Side-chain substitutions in a minibinder against a DUF433 domain-containing protein

The target is a DUF433 domain-containing protein with the sequence: MRLSERITFNPLVMGGRPCIRGTRITVGTILNQLRFQTPAEILRDYPELESEDIDAALEYAVFLAEEREVAV

The starting minibinder has the sequence: SNKLENMTAEELKEFYKKRFNEFMKFLRTEIRKRLRKKKKARNGGEVDEEEVEKEVDEVMGAVFKEYGPEFIENYKKLIEKAEKREAKKKAQ

Modelled complex:
């Protein structure tokens, strides 16, 4: 599976953790907020995000599982 | 939009308890959709639903292994912050 172009790994931003491109919002932050908020509520509270960014975070979760299966 | 910041610690605990099942259902549904799409694109056809559900379980496991500690820590901080607000109000 190919990782979305919306996910960036920049060592100068959030210690290189996966972030939404152009922001300091990590994938982990989006997944954490989904525990308490709907996607619509997140987009309301984080105006720099688009619905596609939430989609990208969810795609990263699938990518993460594939990486764990390959890693030894 | 800041409803979590206005909740007491007990309200936050009850809110999370009620929302946990909805969150789990939402996450599984979104993962399933993406795995189904991936499998259709790869094979151009039918999807083995038993295999999909097995992979959904694997993805859920990976998510919670990777992010579970952060989820717990963030929850504890929200509760602690609410308890501090409540204590500050009582001192006034």
């Amino acid at each position: 599976m190919r990782l979305s172009e919306r996910i960036t790994f920049n060592p100068l931003v959030m210690g290189g953790r996966p972030c939404i491109r152009g922001t300091r919002i990590t994938v982990g932050t989006i997944l954490n907020q989904l525990r308490f908020q709907t996607p619509a509520e997140i987009l309301r509270d984080y105006p720099e995000l688009e619905s596609e960014d939430i989609d990208a975070a969810l795609e990263y979760a699938v990518f993460l599982a594939e990486e764990r299966e390959v890693a030894v | 939009s800041n409803k979590l910041e206005n909740m007491t610690a007990e309200e936050l605990k009850e809110f999370y308890k009620k929302r946990f099942n909805e969150f789990m259902k939402f996450l599984r549904t979104e993962i399933r959709k993406r795995l189904r799409k991936k499998k259709k694109a790869r094979n151009g056809g039918e999807v083995d639903e038993e295999e999909v559900e097995k992979e959904v379980d694997e993805v859920m496991g990976a998510v919670f292994k990777e992010y579970g500690p952060e989820f717990i820590e963030n929850y504890k901080k929200l509760i602690e912050k609410a308890e501090k607000r409540e204590a500050k109000k009582k001192a006034q």

Every structure and every conclusion about binding presented here comes from computational prediction rather than measurement.

The first design makes the substitution R19G in helix 2 of the binder, where Arg19 only grazes the target's Arg35. Predicted affinity decreases sharply, and the variant has no reliable bound model. So light a contact does not explain the loss. Glycine can destabilize a helix, but any such cost may depend on the surrounding sequence. The starting design remains the parent sequence.

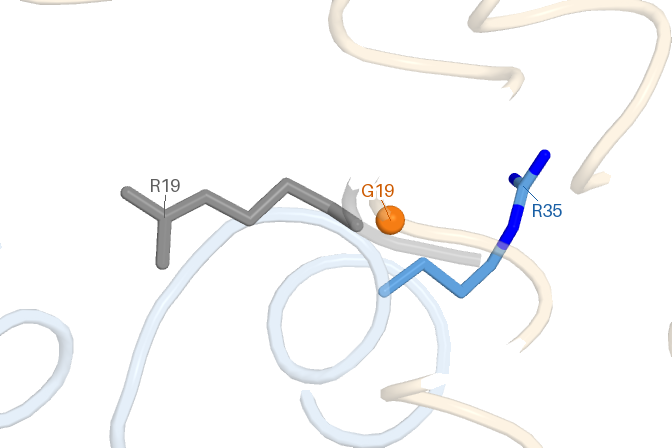
R19G beside target Arg35, with the old side chain in gray, the new one in orange and target residues in blue. Dashes in these pictures mark polar contacts in a single prediction; a bond that most other predictions lack is treated as absent in the text.

R34I replaces an arginine in helix 2 that forms salt bridges with the target's Asp55 and Glu59 and lies against Leu58 and Glu59. The substitution is predicted to be beneficial, and this design becomes the parent sequence. Ile34 gives up the salt bridges, keeps the packing and also reaches target Met1 and Val62. Despite its acidic residues, this patch seems to reward a compact hydrophobic side chain, perhaps because burying nonpolar surface yields more than solvent-exposed ion pairs do.

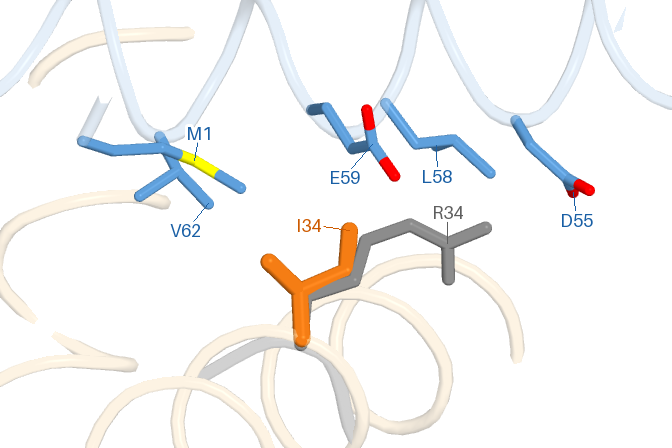
R34I among target Met1, Asp55, Leu58, Glu59 and Val62.

In helix 3, Phe71 rests on the target's Leu31, Asn32 and Arg35 and shares a backbone hydrogen bond with Arg35. The substitution F71Y adds a hydroxyl to its ring. Predicted affinity falls steeply, so the parent sequence is kept. No dependable complex is obtained, but a plausible inference is that the site is closely fitted to phenylalanine and cannot house an extra polar group.

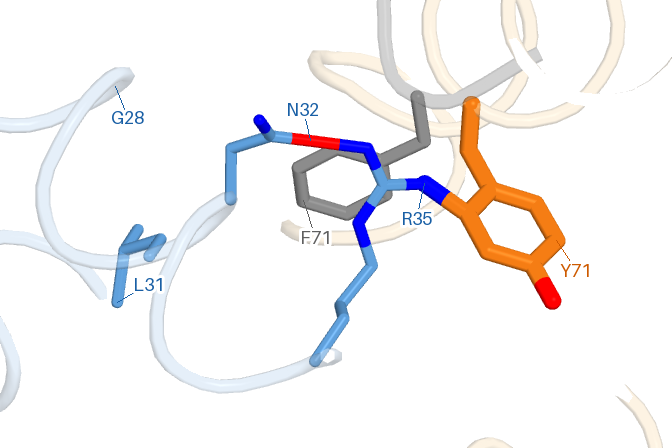
F71Y with target Gly28, Leu31, Asn32 and Arg35.

The next design combines K38L, Y67D and F71Y. In the parent, Lys38 touches target Met1 and pairs with target Glu66, Tyr67 covers target Gly28 and Leu31, and Phe71 occupies the site just described. The combination is predicted to be strongly deleterious and is discarded. Its placement on the target is uncertain. Since F71Y causes a large loss by itself, little can be learned about the other two substitutions.

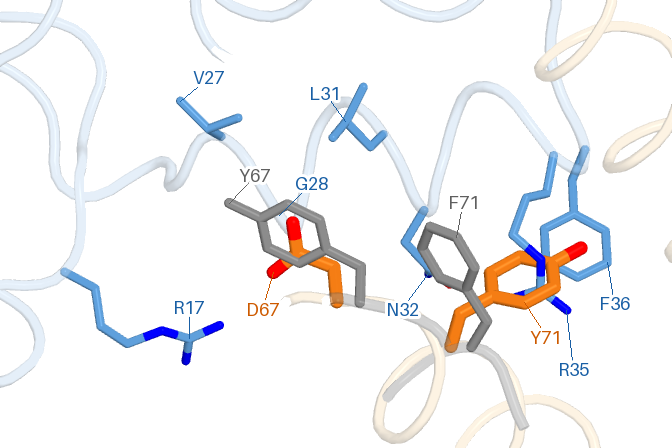
Y67D and F71Y, superimposed on the parent's pose, near target Gly28, Leu31, Asn32 and Arg35.

S1N, F26L and I34L are then introduced together. Ser1, at the binder's N terminus, brushes target Gln37 and Asp45; Phe26 sits against target Leu34 and Pro39; and Ile34 contacts target Met1, Leu58, Glu59 and Val62. A large decrease in predicted affinity follows, and the parent stands. The variant cannot be placed with confidence. Both leucines preserve hydrophobicity while altering shape, which suggests that fit matters along helix 2, although no single substitution can be blamed.

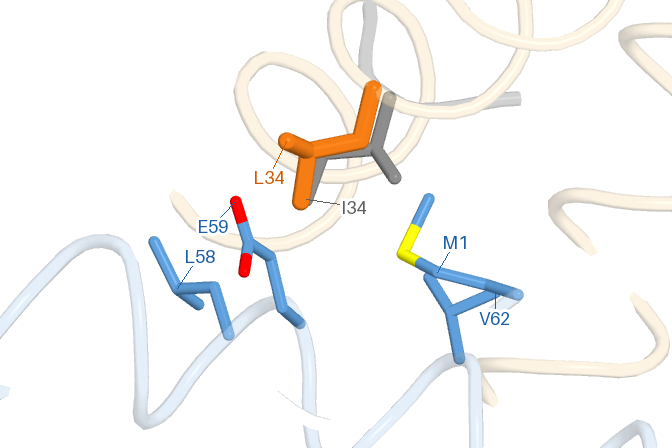
I34L with target Met1, Leu58, Glu59 and Val62.

V63R alters a valine in helix 3 that contacts the target's Ala61. Predicted affinity decreases greatly, and the substitution is not retained. There is no trustworthy bound model to inspect, but a long, charged side chain is probably hard to accommodate where a small one meets a nonpolar face of the target helix.

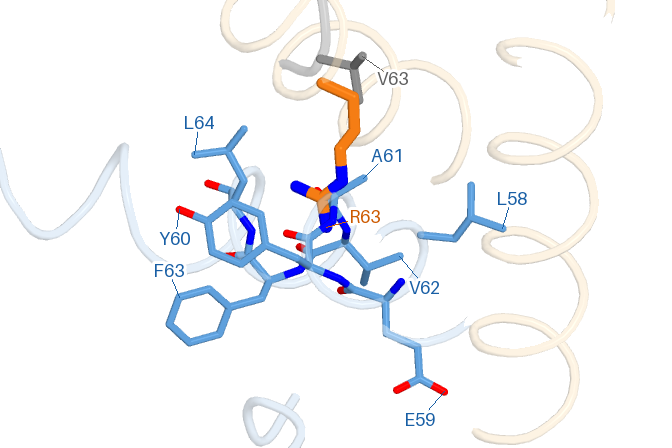
V63R, superimposed on the parent's pose, beside the target segment from Leu58 to Leu64, including Ala61.

Glu70, also in helix 3, lies at the fringe of the interface in light contact with target Gly28. E70T is predicted to be neutral, leaving the parent sequence in place. Thr70 makes no persistent contact with the target, so the glutamate apparently contributes little.

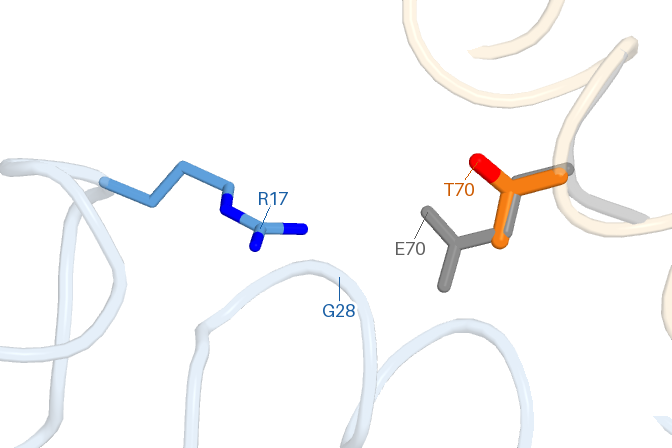
E70T near target Arg17 and Gly28.

Y16T shortens a side chain in helix 2 that leans on the target's Arg35 and Phe36. Predicted affinity increases, and the design is adopted as the parent sequence. Thr16 merely skims Phe36, so its own contacts do not account for the gain. Removing the bulky ring may let neighboring residues settle more favorably against the target.

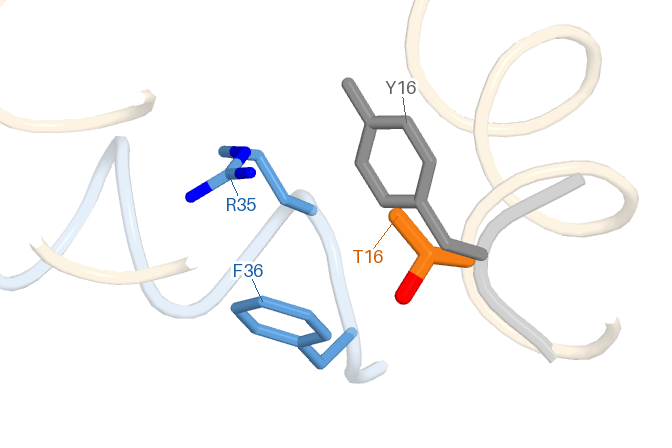
Y16T beside target Arg35 and Phe36.

Y75D places an acid in helix 3 where Tyr75 makes only marginal contact with target Arg35. The substitution is predicted to be deleterious and is set aside. Asp75 does form a salt bridge with Arg35, but the binder's Asn74 no longer packs against target Asn32. In this background, the ion pair seems insufficient to offset the lost packing and aspartate's poor helix propensity.

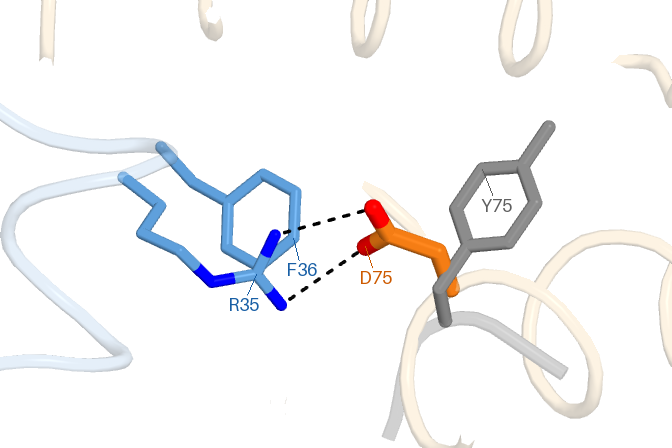
Y75D beside target Arg35 and Phe36.

Another design carries L27D, E30M and F71M. Leu27 lightly touches target Leu31 and Leu58, Glu30 packs against Leu58 while lying near the like-charged target Asp55, and Phe71 rests on Leu31, Asn32 and Arg35. Predicted affinity drops markedly, and none of the three is kept. No convincing pose emerges. Placing a charge next to the target's leucines and removing the ring at position 71 are both possible causes, which this design cannot separate.

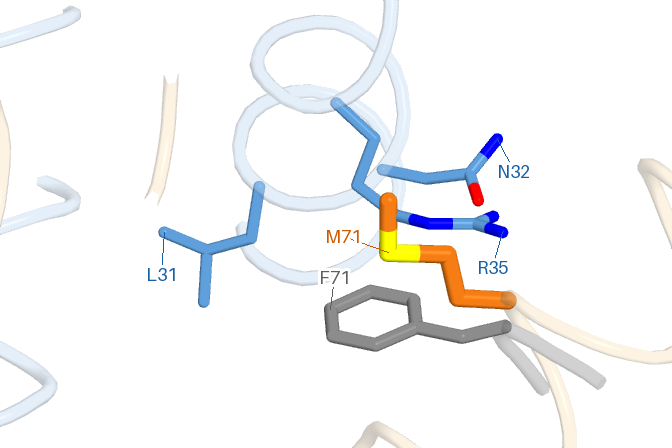
F71M, superimposed on the parent's pose, with target Leu31, Asn32 and Arg35.

F20N, K38E and K54R are tested as a group. Phe20 and Lys54 have no stable contact with the target, whereas Lys38 touches target Met1 and forms a salt bridge with target Glu66. Together they are predicted to be beneficial, and all three enter the parent sequence. Asn20 and Arg54 likewise make no lasting target contact. Glu38 still packs on Met1 and now hydrogen-bonds to its backbone, at the price of lying near Glu66, which has the same charge. An acid could suit the target's N terminus, but the gain belongs to the group, and the other substitutions may act through the binder's fold.

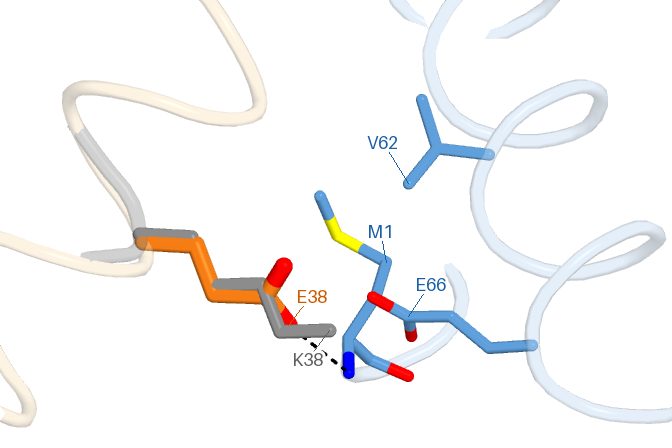
K38E with target Met1, Val62 and Glu66.

The following design makes the substitutions E30Q, F71M and L78P. Glu30 contacts target Leu58 near Asp55, Phe71 holds its site on Leu31, Asn32 and Arg35, and Leu78 packs against target Phe36. The set is predicted to be highly deleterious, so the parent is unchanged. Gln30 keeps Leu58 without the charge repulsion, and Met71 keeps Leu31 and Arg35 but loses Asn32. Pro78 leaves the target. Although the binder's Tyr75 now packs on Arg35, its Leu4 loses Phe36 and its Arg19 loses hydrogen bonds to the backbone of target Leu34 and Gln37. Proline may distort helix 3 and loosen the whole region around Phe36, though the methionine could also contribute.

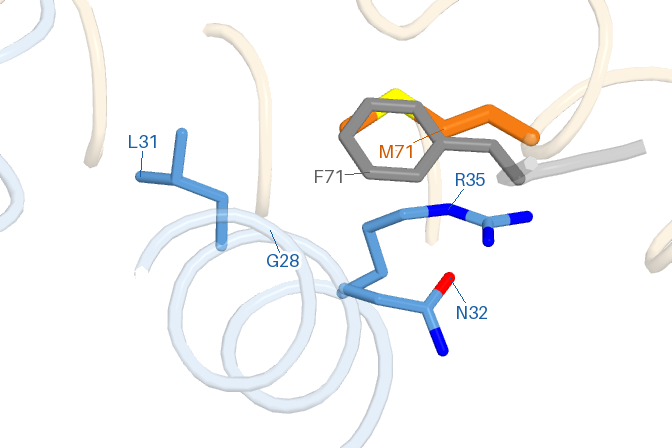
F71M with target Gly28, Leu31, Asn32 and Arg35.

R19G, E58K and Y75D are combined next. In the current parent, Arg19 makes those backbone hydrogen bonds and packs on target Phe36, Glu58 lies near the similarly charged target Glu69, and Tyr75 grazes target Arg35. Predicted affinity is essentially unchanged, and the parent is retained. Gly19 only brushes Arg35, Lys58 makes faint contact with target Ala65 and Glu69, and Asp75 again pairs with Arg35. Elsewhere in the binder, Asn20 gains a hydrogen bond to Arg35, and Phe23 and Ile31 reach target Leu31 and Val62, respectively, while Leu4 loses target Phe36 and Ile34 loses target Met1. These gains and losses may roughly cancel.

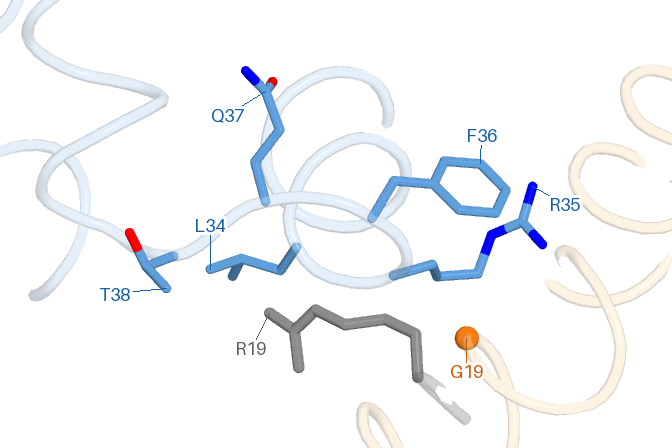
R19G beside target Leu34, Arg35, Phe36, Gln37 and Thr38.

M60E changes a residue in helix 3 that has no consistent contact with the target. The predicted effect is neutral, and the substitution is not carried forward. Glu60 also stays clear of the target, as expected for a position outside the interface.

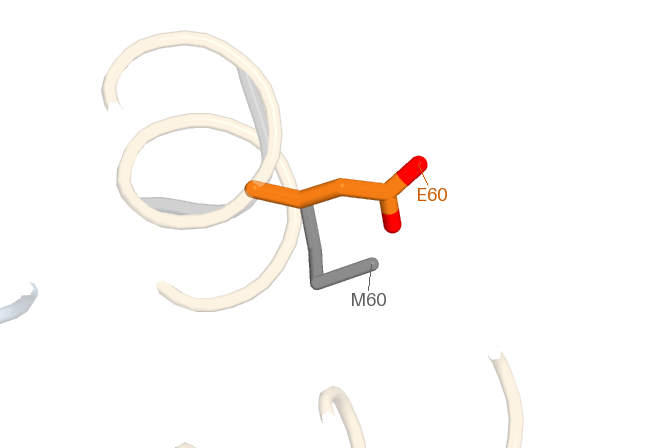
M60E, with no target residue near enough to be drawn.

I34W puts a large aromatic residue where Ile34 meets target Met1, Leu58, Glu59 and Val62. Predicted affinity decreases substantially, and isoleucine stays. Trp34 hydrogen-bonds to Glu59 and still touches Met1 and Val62, but loses Leu58. The binder's Glu38 also parts from Met1 and its Arg19 from target Phe36, although Val63 gains contact with target Ala61. The indole is probably too large for this patch and displaces helix 2.

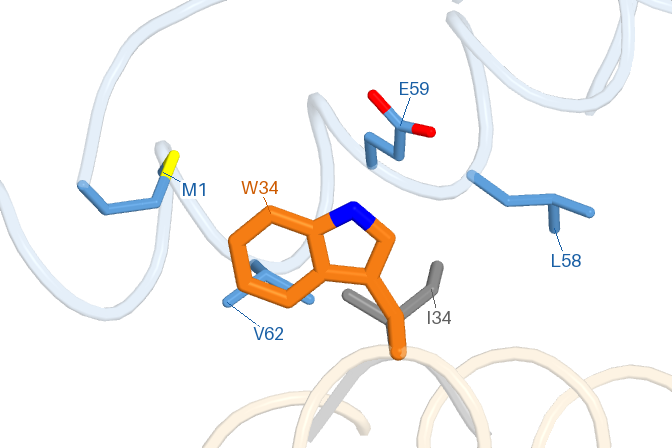
I34W among target Met1, Leu58, Glu59 and Val62.

R19G is now made alone in the current parent, removing the arginine that packs on target Phe36 and bonds to the backbone of target Leu34 and Gln37. Here it is predicted to be neutral, and the parent is kept. Gly19 scarcely reaches target Arg35, but the binder's Asn20 again forms a hydrogen bond to that residue. This bond, unavailable to the original Phe20, may compensate and help explain why the same substitution is so costly in the starting design.

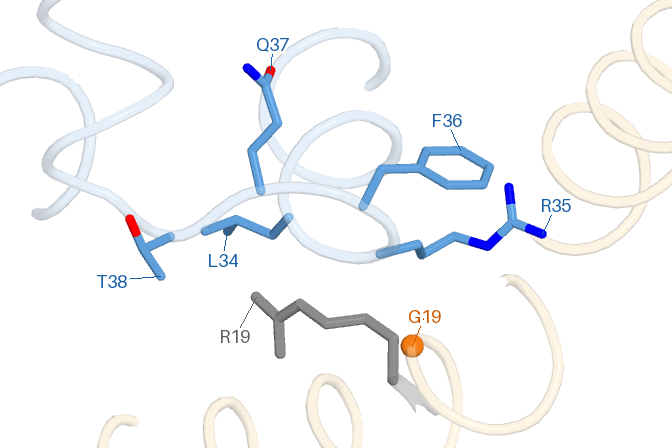
R19G with the target segment from Leu34 to Thr38.

A further design joins R19K, L27E and E66D. Arg19 has the contacts just described, Leu27 lightly touches target Leu58, and the binder's Glu66 packs on target Leu64 and forms a salt bridge with target Arg68. Predicted affinity is much lower, and the design is dropped. Its binding mode is unresolved. Because this parent tolerates glycine at position 19, suspicion falls more on the charge at position 27 or the shortened acid at 66, though neither is tested alone.

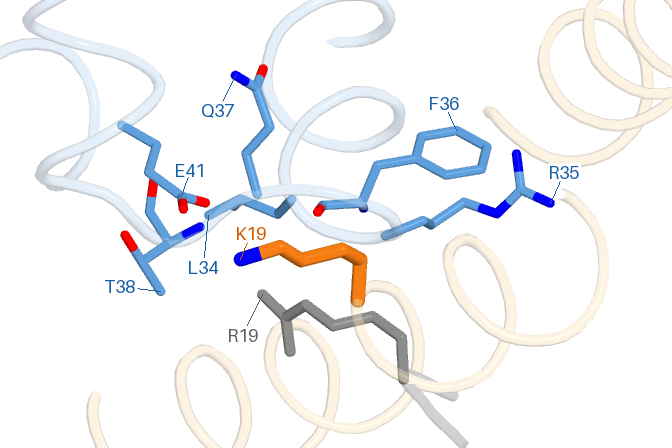
R19K, superimposed on the parent's pose, near target Leu34, Arg35, Phe36, Gln37 and Glu41.

N74F replaces an asparagine in helix 3 that packs against and hydrogen-bonds to target Asn32. Predicted affinity shows no appreciable change, so the parent is kept. Phe74 packs on Asn32 and extends to target Phe36, while the binder's Phe26 loses contact with target Leu58. The added nonpolar contact seems to be an even trade for what is given up.

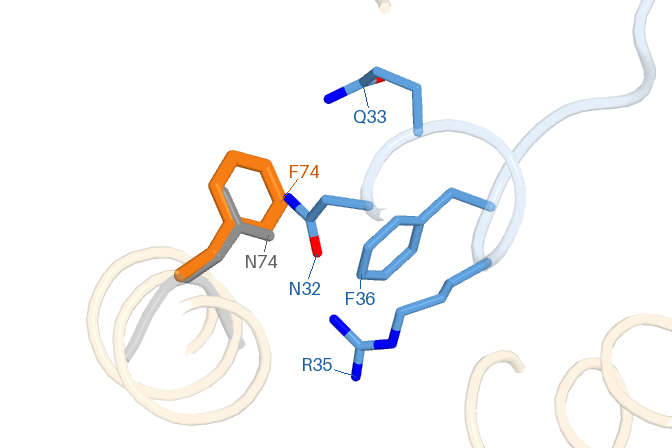
N74F with target Asn32, Gln33, Arg35 and Phe36.

The best design overall carries Y16T, F20N, R34I, K38E and K54R. Its interface is modelled with confidence, and its predicted affinity is far higher than that of the starting design. Its sequence is: SNKLENMTAEELKEFTKKRNNEFMKFLRTEIRKILRKEKKARNGGEVDEEEVEREVDEVMGAVFKEYGPEFIENYKKLIEKAEKREAKKKAQ

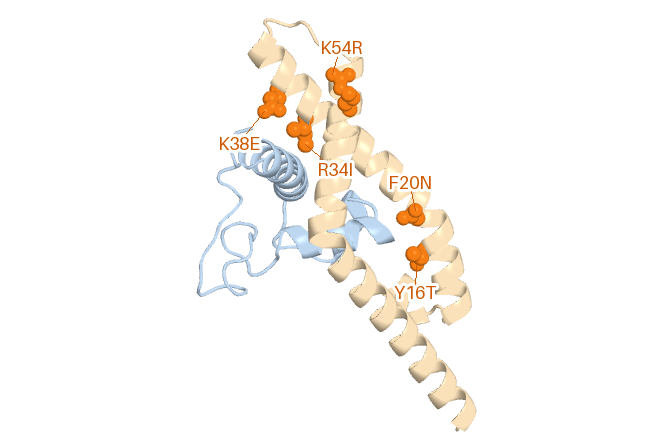
The final complex, with the target in pale blue, the binder in pale orange and the side chains that differ from the start as orange spheres.

Against this target, the predictions favor closely fitted hydrophobic side chains on binder helices 2 and 3. The clearest preferences are for phenylalanine at position 71, against target Leu31, Asn32 and Arg35, and for compact isoleucine at 34, against target Met1, Leu58, Glu59 and Val62. Small nonpolar residues at 59, 62 and 63 suit the target surface from Ala61 to Ala65, and threonine is preferred to tyrosine at 16. The modelled interface also rests on Phe23 and Phe26 at target Leu34, Tyr67 at target Gly28 and Leu31, Leu4 and Leu78 at target Phe36, and Glu66 paired with target Arg68, although none of these is tested singly. Glu38 at the target's N terminus is favored as part of a group, while positions 60, 70 and 74 tolerate the alternatives tried.

The predictions argue against tyrosine at 71, tryptophan at 34 and arginine at 63 and, less directly, against an acid at 27 or a proline at 78. Glycine at 19 is tolerated only in the later background. Salt bridges at 34 and 75 bring no predicted advantage, so well-fitted packing should not be given up to obtain them.